The starting design was a nanobody (VHH) modelled against cytidine deaminase.

Target sequence: MNRQELITEALKARDMAYAPYSKFQVGAALLTKDGKVYRGCNIENAAYSMCNCAERTALFKAVSEGDTEFQMLAVAADTPGPVSPCGACRQVISELCTKDVIVVLTNLQGQIKEMTVEELLPGAFSSEDLHDERKL

Starting binder sequence: EVQLLESGGGEVQPGGSLRLSCAASGFTVSDADLSWYRQAPGKQREWVSEIESDGKIFYAESVKGRFTISRDNAKNTLYLQMSSLRAEDTAVYYCAKTEEIFFHRQILHWGQGTLVTVKP

Predicted starting complex, target first:
């Protein structure tokens, strides 16, 4: 499974979005180290705090199935530039993915912004921050 | 009220340089994700570059190594330094501010644009 194939999976996932309130459809595809793919799409709720982004949907699916080792996450939406995950989704990605996992952000025009998880949220709150008393 | 005002466009020879400016008001540039887009005649608006609030910088493949995005927090201004300009860089250039609304990030604010023409 290469980057372009995973982007295709993210685009397929986007078609399944439940986004009646924003009309903004996002798809994600998560590739495990052993080659399994988990798709996710955004699933909105009238109570906004209950909305779930595509990235989280894919990650939660994988973890709930016992898959915790990842290599690449692709996210796609109909945006003028490569889609940008919200801060909450970046924090979840940083929690569940190792720093070297590749995040591929794209749009329907094929523009790509590629980075590592470390680059996505370099100041992310982490379990190390909880144990480092100098930061508290 | 958020406002973005581009300037610095003009005519330039191939291989030349220009610096675009985007004066921001209604918010602090260091608190926002800001980007440059461009639209050539008859084409869709395309992403050029972004600087995120934490200072992380990204470029479209077509401009990597030739364009540099930056910001001046004291002047509340976003910049795009363009060098090694080519005919295909001819476009109206827009700065844009990304907002986080509900559960996703969108561009809600665009400047009016500044024209860059790379002469043959």

All structures and binding effects described here were predicted by computation, not measured in the laboratory. Numbering is sequential along each chain and follows no antibody scheme.

The binder's CDR3 lay against target Phe24, Tyr48, Cys51 and the Ser84–Gly87 stretch. In CDR2, Glu50 and Glu52 formed salt bridges with target Lys113, and Glu52 also reached target Arg90. Framework residues Tyr37, Trp47 and Trp110 covered the target's Pro80–Pro82 loop. Each variant was compared with the parent sequence, meaning the best binder at that point.

## Variant 1: Phe102→Leu

In CDR3, Phe102 rested against Tyr48 on a target helix. Phe102→Leu was best regarded as neutral for predicted binding and was not kept. Leucine preserved the contact, and binder Phe103 also reached the tyrosine, suggesting that nonpolar packing at position 102 did not require a ring.

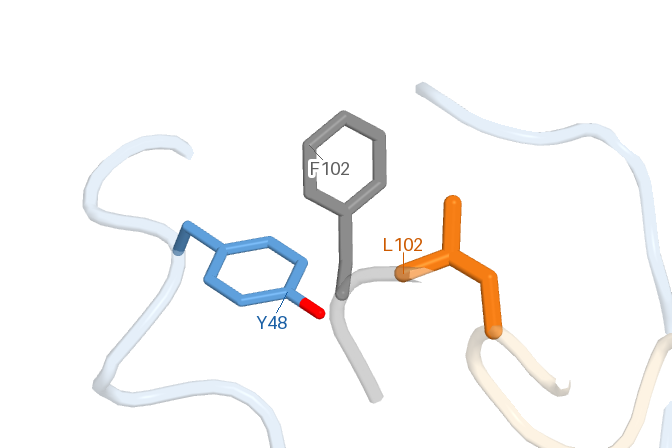
Phe102→Leu beside target Tyr48, with the old binder laid onto the new pose (old side chain gray, new side chain orange, target residues blue). The close-ups each come from a single predicted structure, whose polar contacts are dashed; some don't hold up in repeat predictions, and the text doesn't count them.

## Variant 2: Phe102→Arg

Phe102→Arg replaced the same ring on target Tyr48 with a positively charged side chain. Given this mutation, the binder was expected to bind far worse, and the parent sequence stood. The variant could not be placed reliably on the target, so no contacts explained the loss. The charge may have been poorly accommodated at a site suited to nonpolar packing.

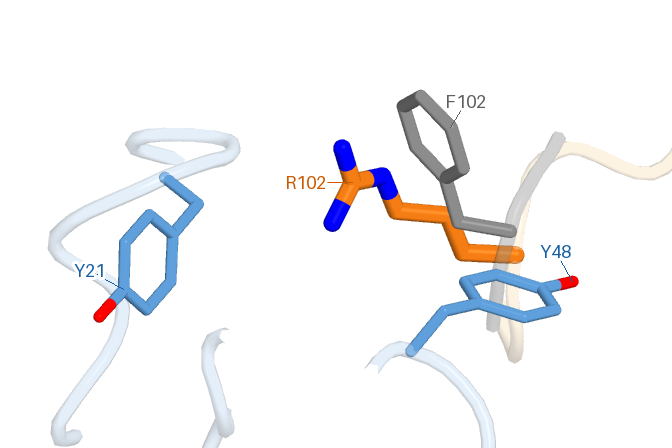
Phe102→Arg with target Tyr21 and Tyr48.

## Variant 3: Phe58→Asp and His104→Ser

Phe58 in CDR2 lay against Lys113 and Met115 on a target strand, while His104 in CDR3 touched target Phe24. The form carrying Phe58→Asp and His104→Ser performed far worse than the parent sequence in prediction and was discarded. No dependable binding geometry emerged. Both mutations exchanged a ring for a small polar group and plausibly removed packing surface, but their effects could not be separated.

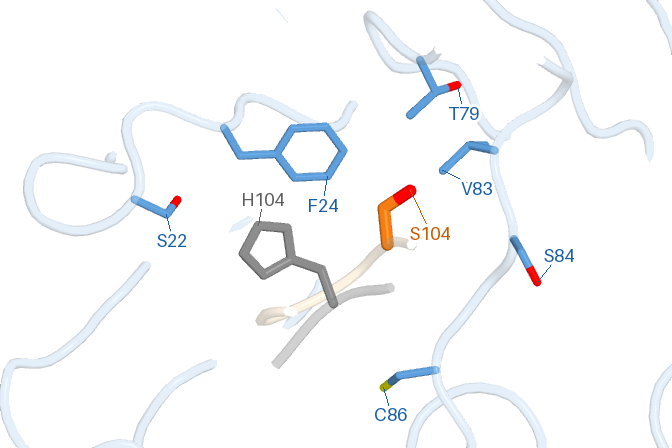
His104→Ser with target Ser22, Phe24, Val83, Ser84 and Cys86.

## Variant 4: Glu50→Arg and His104→Ile

Glu50→Arg reversed a CDR2 charge that had paired with target Lys113, and His104→Ile removed the ring beside target Phe24. The pair amounted to a large downgrade in predicted binding and was dropped. The modelled complex was too uncertain to assign contacts. Repulsion between the arginine and target Lys113 was a plausible cause, although the isoleucine may have contributed.

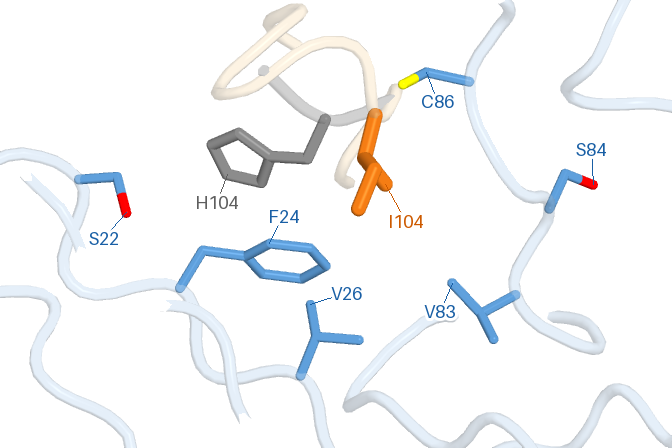
His104→Ile with target Ser22, Phe24, Val26 and Val83.

## Variant 5: Asp54→Ser and Ile107→Pro

Asp54 in CDR2 only grazed target Pro122, and Ile107 in CDR3 had no persistent partner. With Asp54→Ser and Ile107→Pro, the binder was predicted to bind far better, and this variant became the parent sequence.

Ser54 remained peripheral, whereas Pro107 settled against target Pro80, which binder Trp110 no longer touched. Binder Lys56 exchanged a hydrogen bond to the backbone of target Glu119 for a salt bridge with that residue. Proline may have stiffened CDR3 while supplying nonpolar contact, but removal of the aspartate's charge could also have mattered, and neither mutation was tested alone.

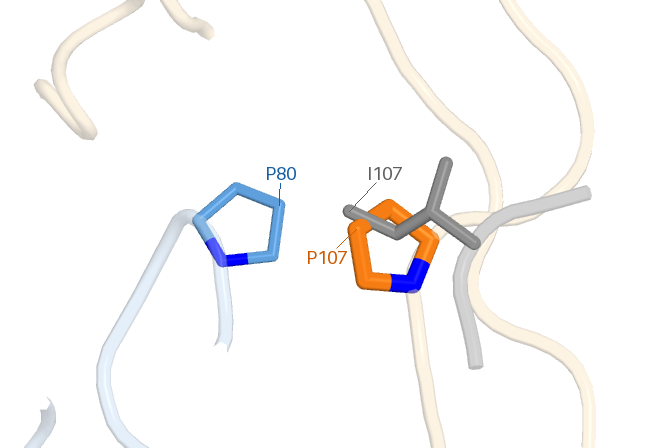
Ile107→Pro beside target Pro80.

## Variant 6: His104→Tyr and Gln106→Glu

His104→Tyr and Gln106→Glu altered two CDR3 residues that both leaned on target Phe24. In modelled binding, this form was on a par with the parent sequence and was not adopted.

Tyr104 kept the contact, extended to target Val26, Cys53, Val83 and Pro85, and hydrogen-bonded to target Glu55 and the Ala54 backbone. Glu106 only brushed target Phe24. Elsewhere, binder Glu52 and Phe103 gained interactions, but binder Arg105 lost its packing against target Ser84 and Pro85, and binder Tyr37 lost its hydrogen bond to target Gly81. Gains and losses may have cancelled.

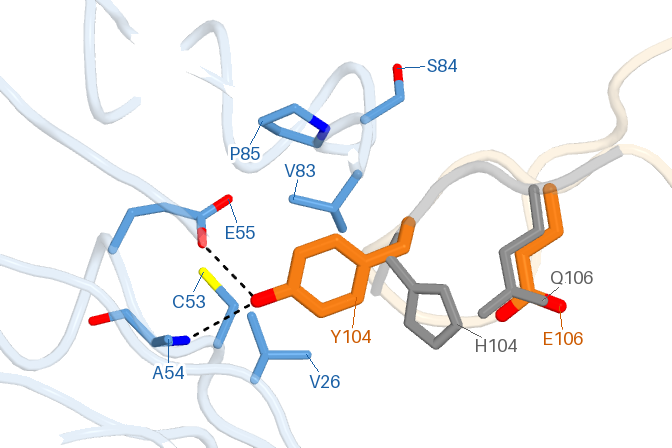
His104→Tyr and Gln106→Glu with target Val26, Cys53, Ala54, Glu55 and Pro85.

## Variant 7: Phe103→Thr and His104→Trp

Phe103→Thr shortened the CDR3 side chain touching target Cys51, and His104→Trp enlarged the one touching target Phe24. Together they represented a downgrade in predicted binding and were not retained. Both new residues kept those partners, so the contacts offered no clear explanation. Threonine may have covered less surface, or tryptophan may have fitted awkwardly.

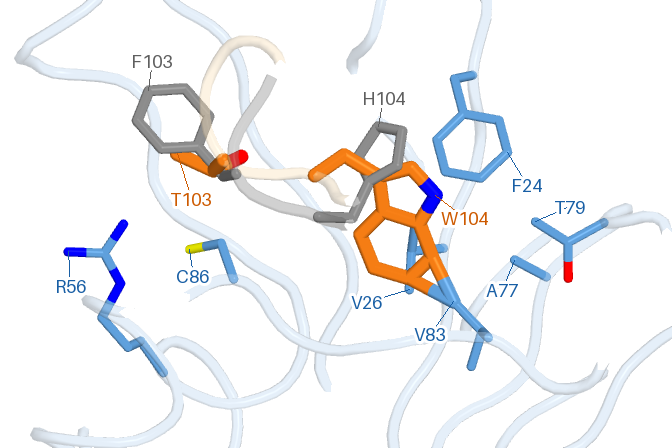
His104→Trp and Phe103→Thr with target Phe24, Val26, Arg56 and Cys86.

## Variant 8: Phe102→Asn and His104→Val

Binder Phe102 and His104 contacted target Tyr48 and Phe24, respectively. Given Phe102→Asn and His104→Val, the binder was expected to bind far worse, leaving the parent sequence unchanged. Its position on the target could not be established. A cost for polarity at position 102 would agree with the arginine and leucine results, although valine's share was unknown.

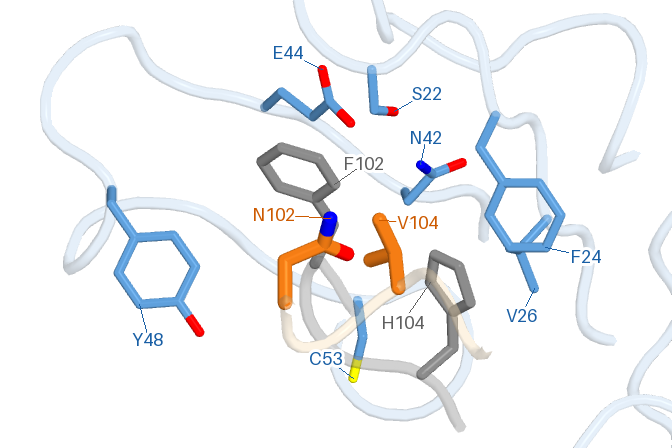
His104→Val and Phe102→Asn with target Ser22, Phe24, Glu44 and Tyr48.

## Variant 9: Phe102→Leu

Phe102→Leu again replaced the ring against target Tyr48, now in a binder carrying Ser54 and Pro107. This form performed about as well as the parent sequence in prediction and was set aside. Leucine still met the tyrosine, consistent with tolerance for an aliphatic side chain. Binder Arg105 shifted its packing from target Pro85 and Cys86 to Arg90. Binder Pro107 lost contact with target Pro80, suggesting that this contact alone did not explain variant 5.

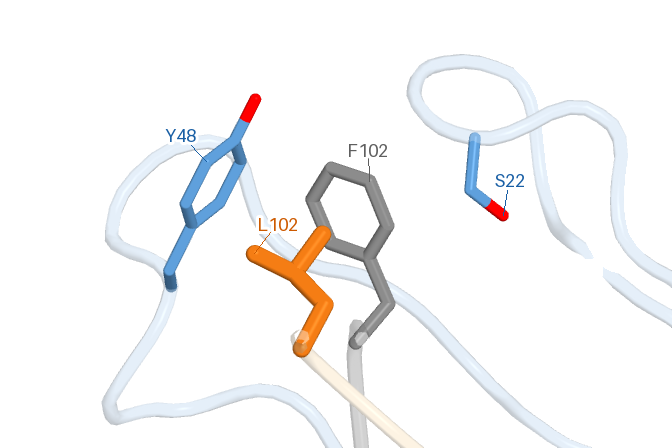
Phe102→Leu with target Ser22 and Tyr48.

## Variant 10: Lys56→Thr and Arg105→Lys

Lys56 in CDR2 formed a salt bridge with target Glu119, while Arg105 in CDR3 lay along target Ser84–Cys86, near the like-charged Arg90. Lys56→Thr with Arg105→Lys counted as neutral for computed binding, and neither was carried forward.

Thr56 made no lasting contact. Lys105 touched target Cys86, formed a backbone hydrogen bond with target Ser84 and stayed near target Arg90, which gained a salt bridge with binder Glu52. The bridge at position 56 appeared either dispensable or compensated.

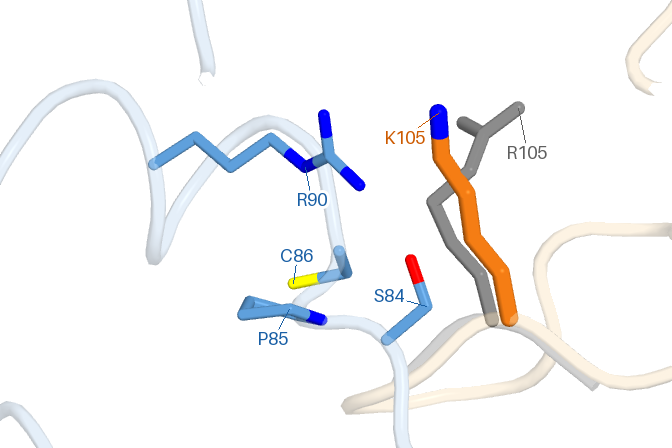
Arg105→Lys with target Ser84, Pro85, Cys86 and Arg90.

## Variant 11: Lys56→Leu

Lys56→Leu, made alone, put a nonpolar side chain in place of the lysine paired with target Glu119. With this mutation, the binder was predicted to bind better, and it became the parent sequence.

Leu56 rested against target Glu119 without a salt bridge. Exposed ion pairs often contribute little, because water solvates the separate charges well. Leucine may have gained more by covering the glutamate's aliphatic portion, making a contact that the shorter threonine had not sustained.

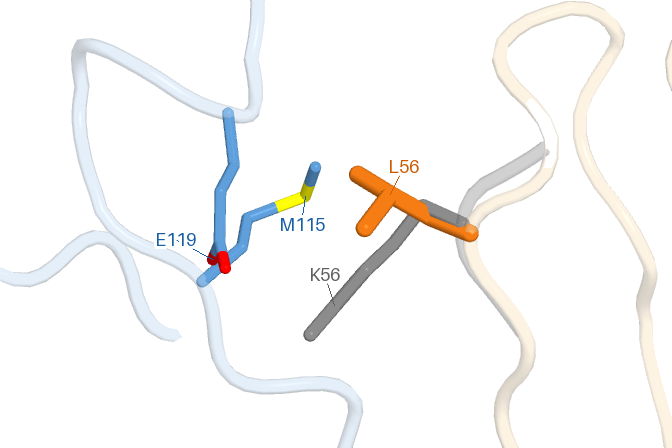
Lys56→Leu with target Met115 and Glu119.

## Variant 12: Phe102→Leu and His104→Tyr

In the new parent sequence, Phe102 touched target Tyr48, while His104 touched target Phe24 and hydrogen-bonded to target Ser22. The form with Phe102→Leu and His104→Tyr roughly matched the parent sequence in predicted binding and was not kept.

Leu102 maintained its contact. Tyr104 gave up the serine bond and again reached target Ala54 and Glu55. Binder Arg105 lost its hydrogen bond to target Ser84 and its packing on Ser84 and Pro85, possibly offsetting the added contacts.

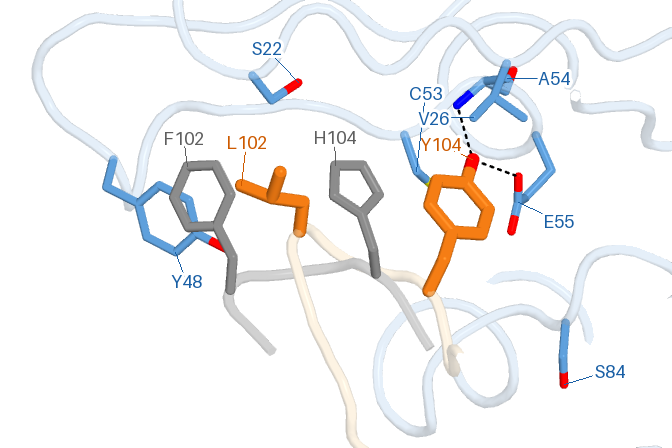
His104→Tyr and Phe102→Leu with target Ser22, Tyr48, Ala54 and Glu55.

## Variant 13: Ile57→Leu

Ile57 in CDR2 had no consistent contact with the target. Ile57→Leu amounted to a neutral mutation for predicted binding, and the parent sequence stood. Leucine likewise found no partner, so this conservative exchange probably left the interface undisturbed.

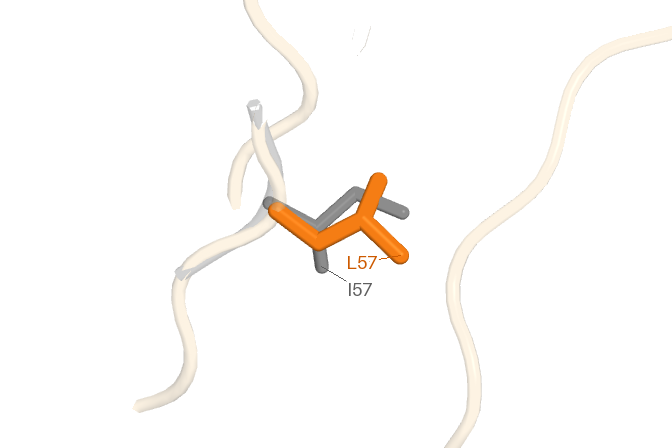
Ile57→Leu, with no target residue near enough to be drawn.

## Variant 14: His104→Tyr

His104→Tyr, this time alone, replaced the CDR3 residue contacting target Ser22 and Phe24. Given this mutation, the binder was expected to bind much as before, and histidine was retained.

Tyrosine reproduced its broad packing and its hydrogen bonds to target Glu55 and the Ala54 backbone. As in every Tyr104 variant, binder Arg105 lost packing against target Ser84 and Pro85. The two binder residues may have competed for that loop, which would explain why the additional contacts brought no predicted benefit.

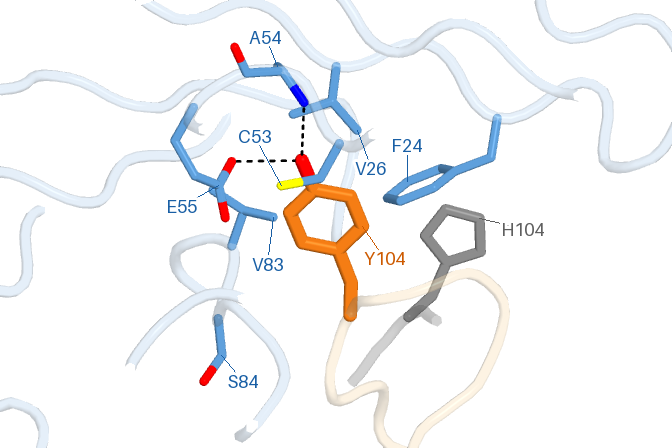
His104→Tyr with target Phe24, Val26, Cys53, Ala54 and Glu55.

## Variant 15: Phe58→Trp and Arg105→Tyr

Phe58→Trp enlarged the CDR2 ring on target Lys113 and Met115. Arg105→Tyr replaced the CDR3 residue that lay along target Ser84–Cys86 and hydrogen-bonded to the serine. This form performed worse than the parent sequence in prediction and was discarded.

Trp58 kept the same partners. Tyr105 remained on the loop, bonded to target Ser84 backbone to backbone, and leaned on target Arg90, while binder His104 lost its hydrogen bond to target Ser22. That loss, or the bulk of either new ring, may have outweighed any relief of charge repulsion.

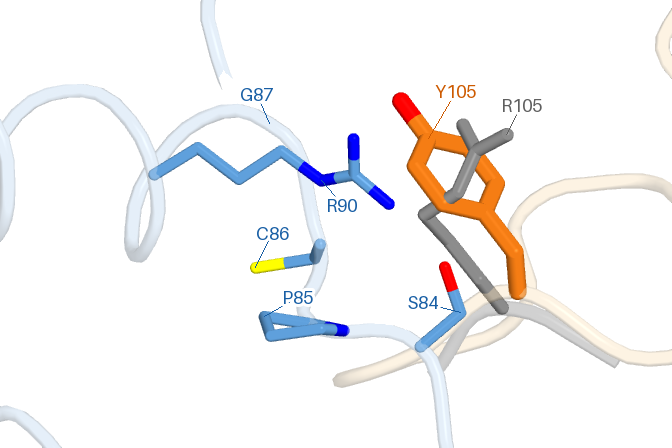
Arg105→Tyr with target Ser84, Pro85, Cys86, Gly87 and Arg90.

## Final design and target preferences

The best design was variant 11, which carried Asp54→Ser, Lys56→Leu and Ile107→Pro. Its interface was modelled with confidence, and its predicted binding was far better than that of the starting design.

Final binder sequence: EVQLLESGGGEVQPGGSLRLSCAASGFTVSDADLSWYRQAPGKQREWVSEIESSGLIFYAESVKGRFTISRDNAKNTLYLQMSSLRAEDTAVYYCAKTEEIFFHRQPLHWGQGTLVTVKP

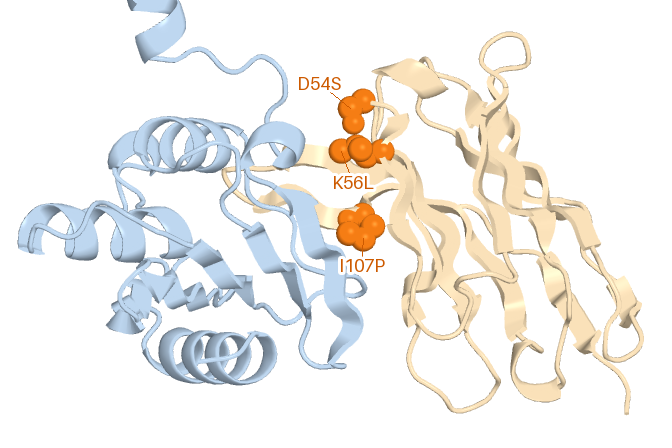
The final complex, with the target pale blue, the binder pale orange and side chains that differ from the start as orange spheres.

The predictions favored a binder with nonpolar packing in both CDR2 and CDR3. In CDR2, this meant leucine at position 56 against target Glu119, and Phe58 against target Lys113 and Met115, alongside the acidic Glu50 and Glu52 paired with that lysine. In CDR3, it meant phenylalanine or leucine at 102 against target Tyr48, and Phe103 against target Cys51 and Cys86. Histidine or tyrosine suited position 104 beside target Phe24, and arginine or, in a double mutant, lysine suited 105. Binder Ser54 and Pro107 were favored as a pair. Binder Tyr37, Trp47 and Glu100 also carried contacts along the target's Pro80–Gly87 stretch but were never varied.

The predictions most directly disfavored arginine at binder position 102. Evidence from paired mutations also argued, less specifically, against charge reversal at 50, small polar residues at 58, 102 or 103, serine, valine, isoleucine or tryptophan at 104, and Trp58 combined with Tyr105. Overall, they favored preserving the existing packing, and extra contacts offered no advantage where a neighboring residue lost its own.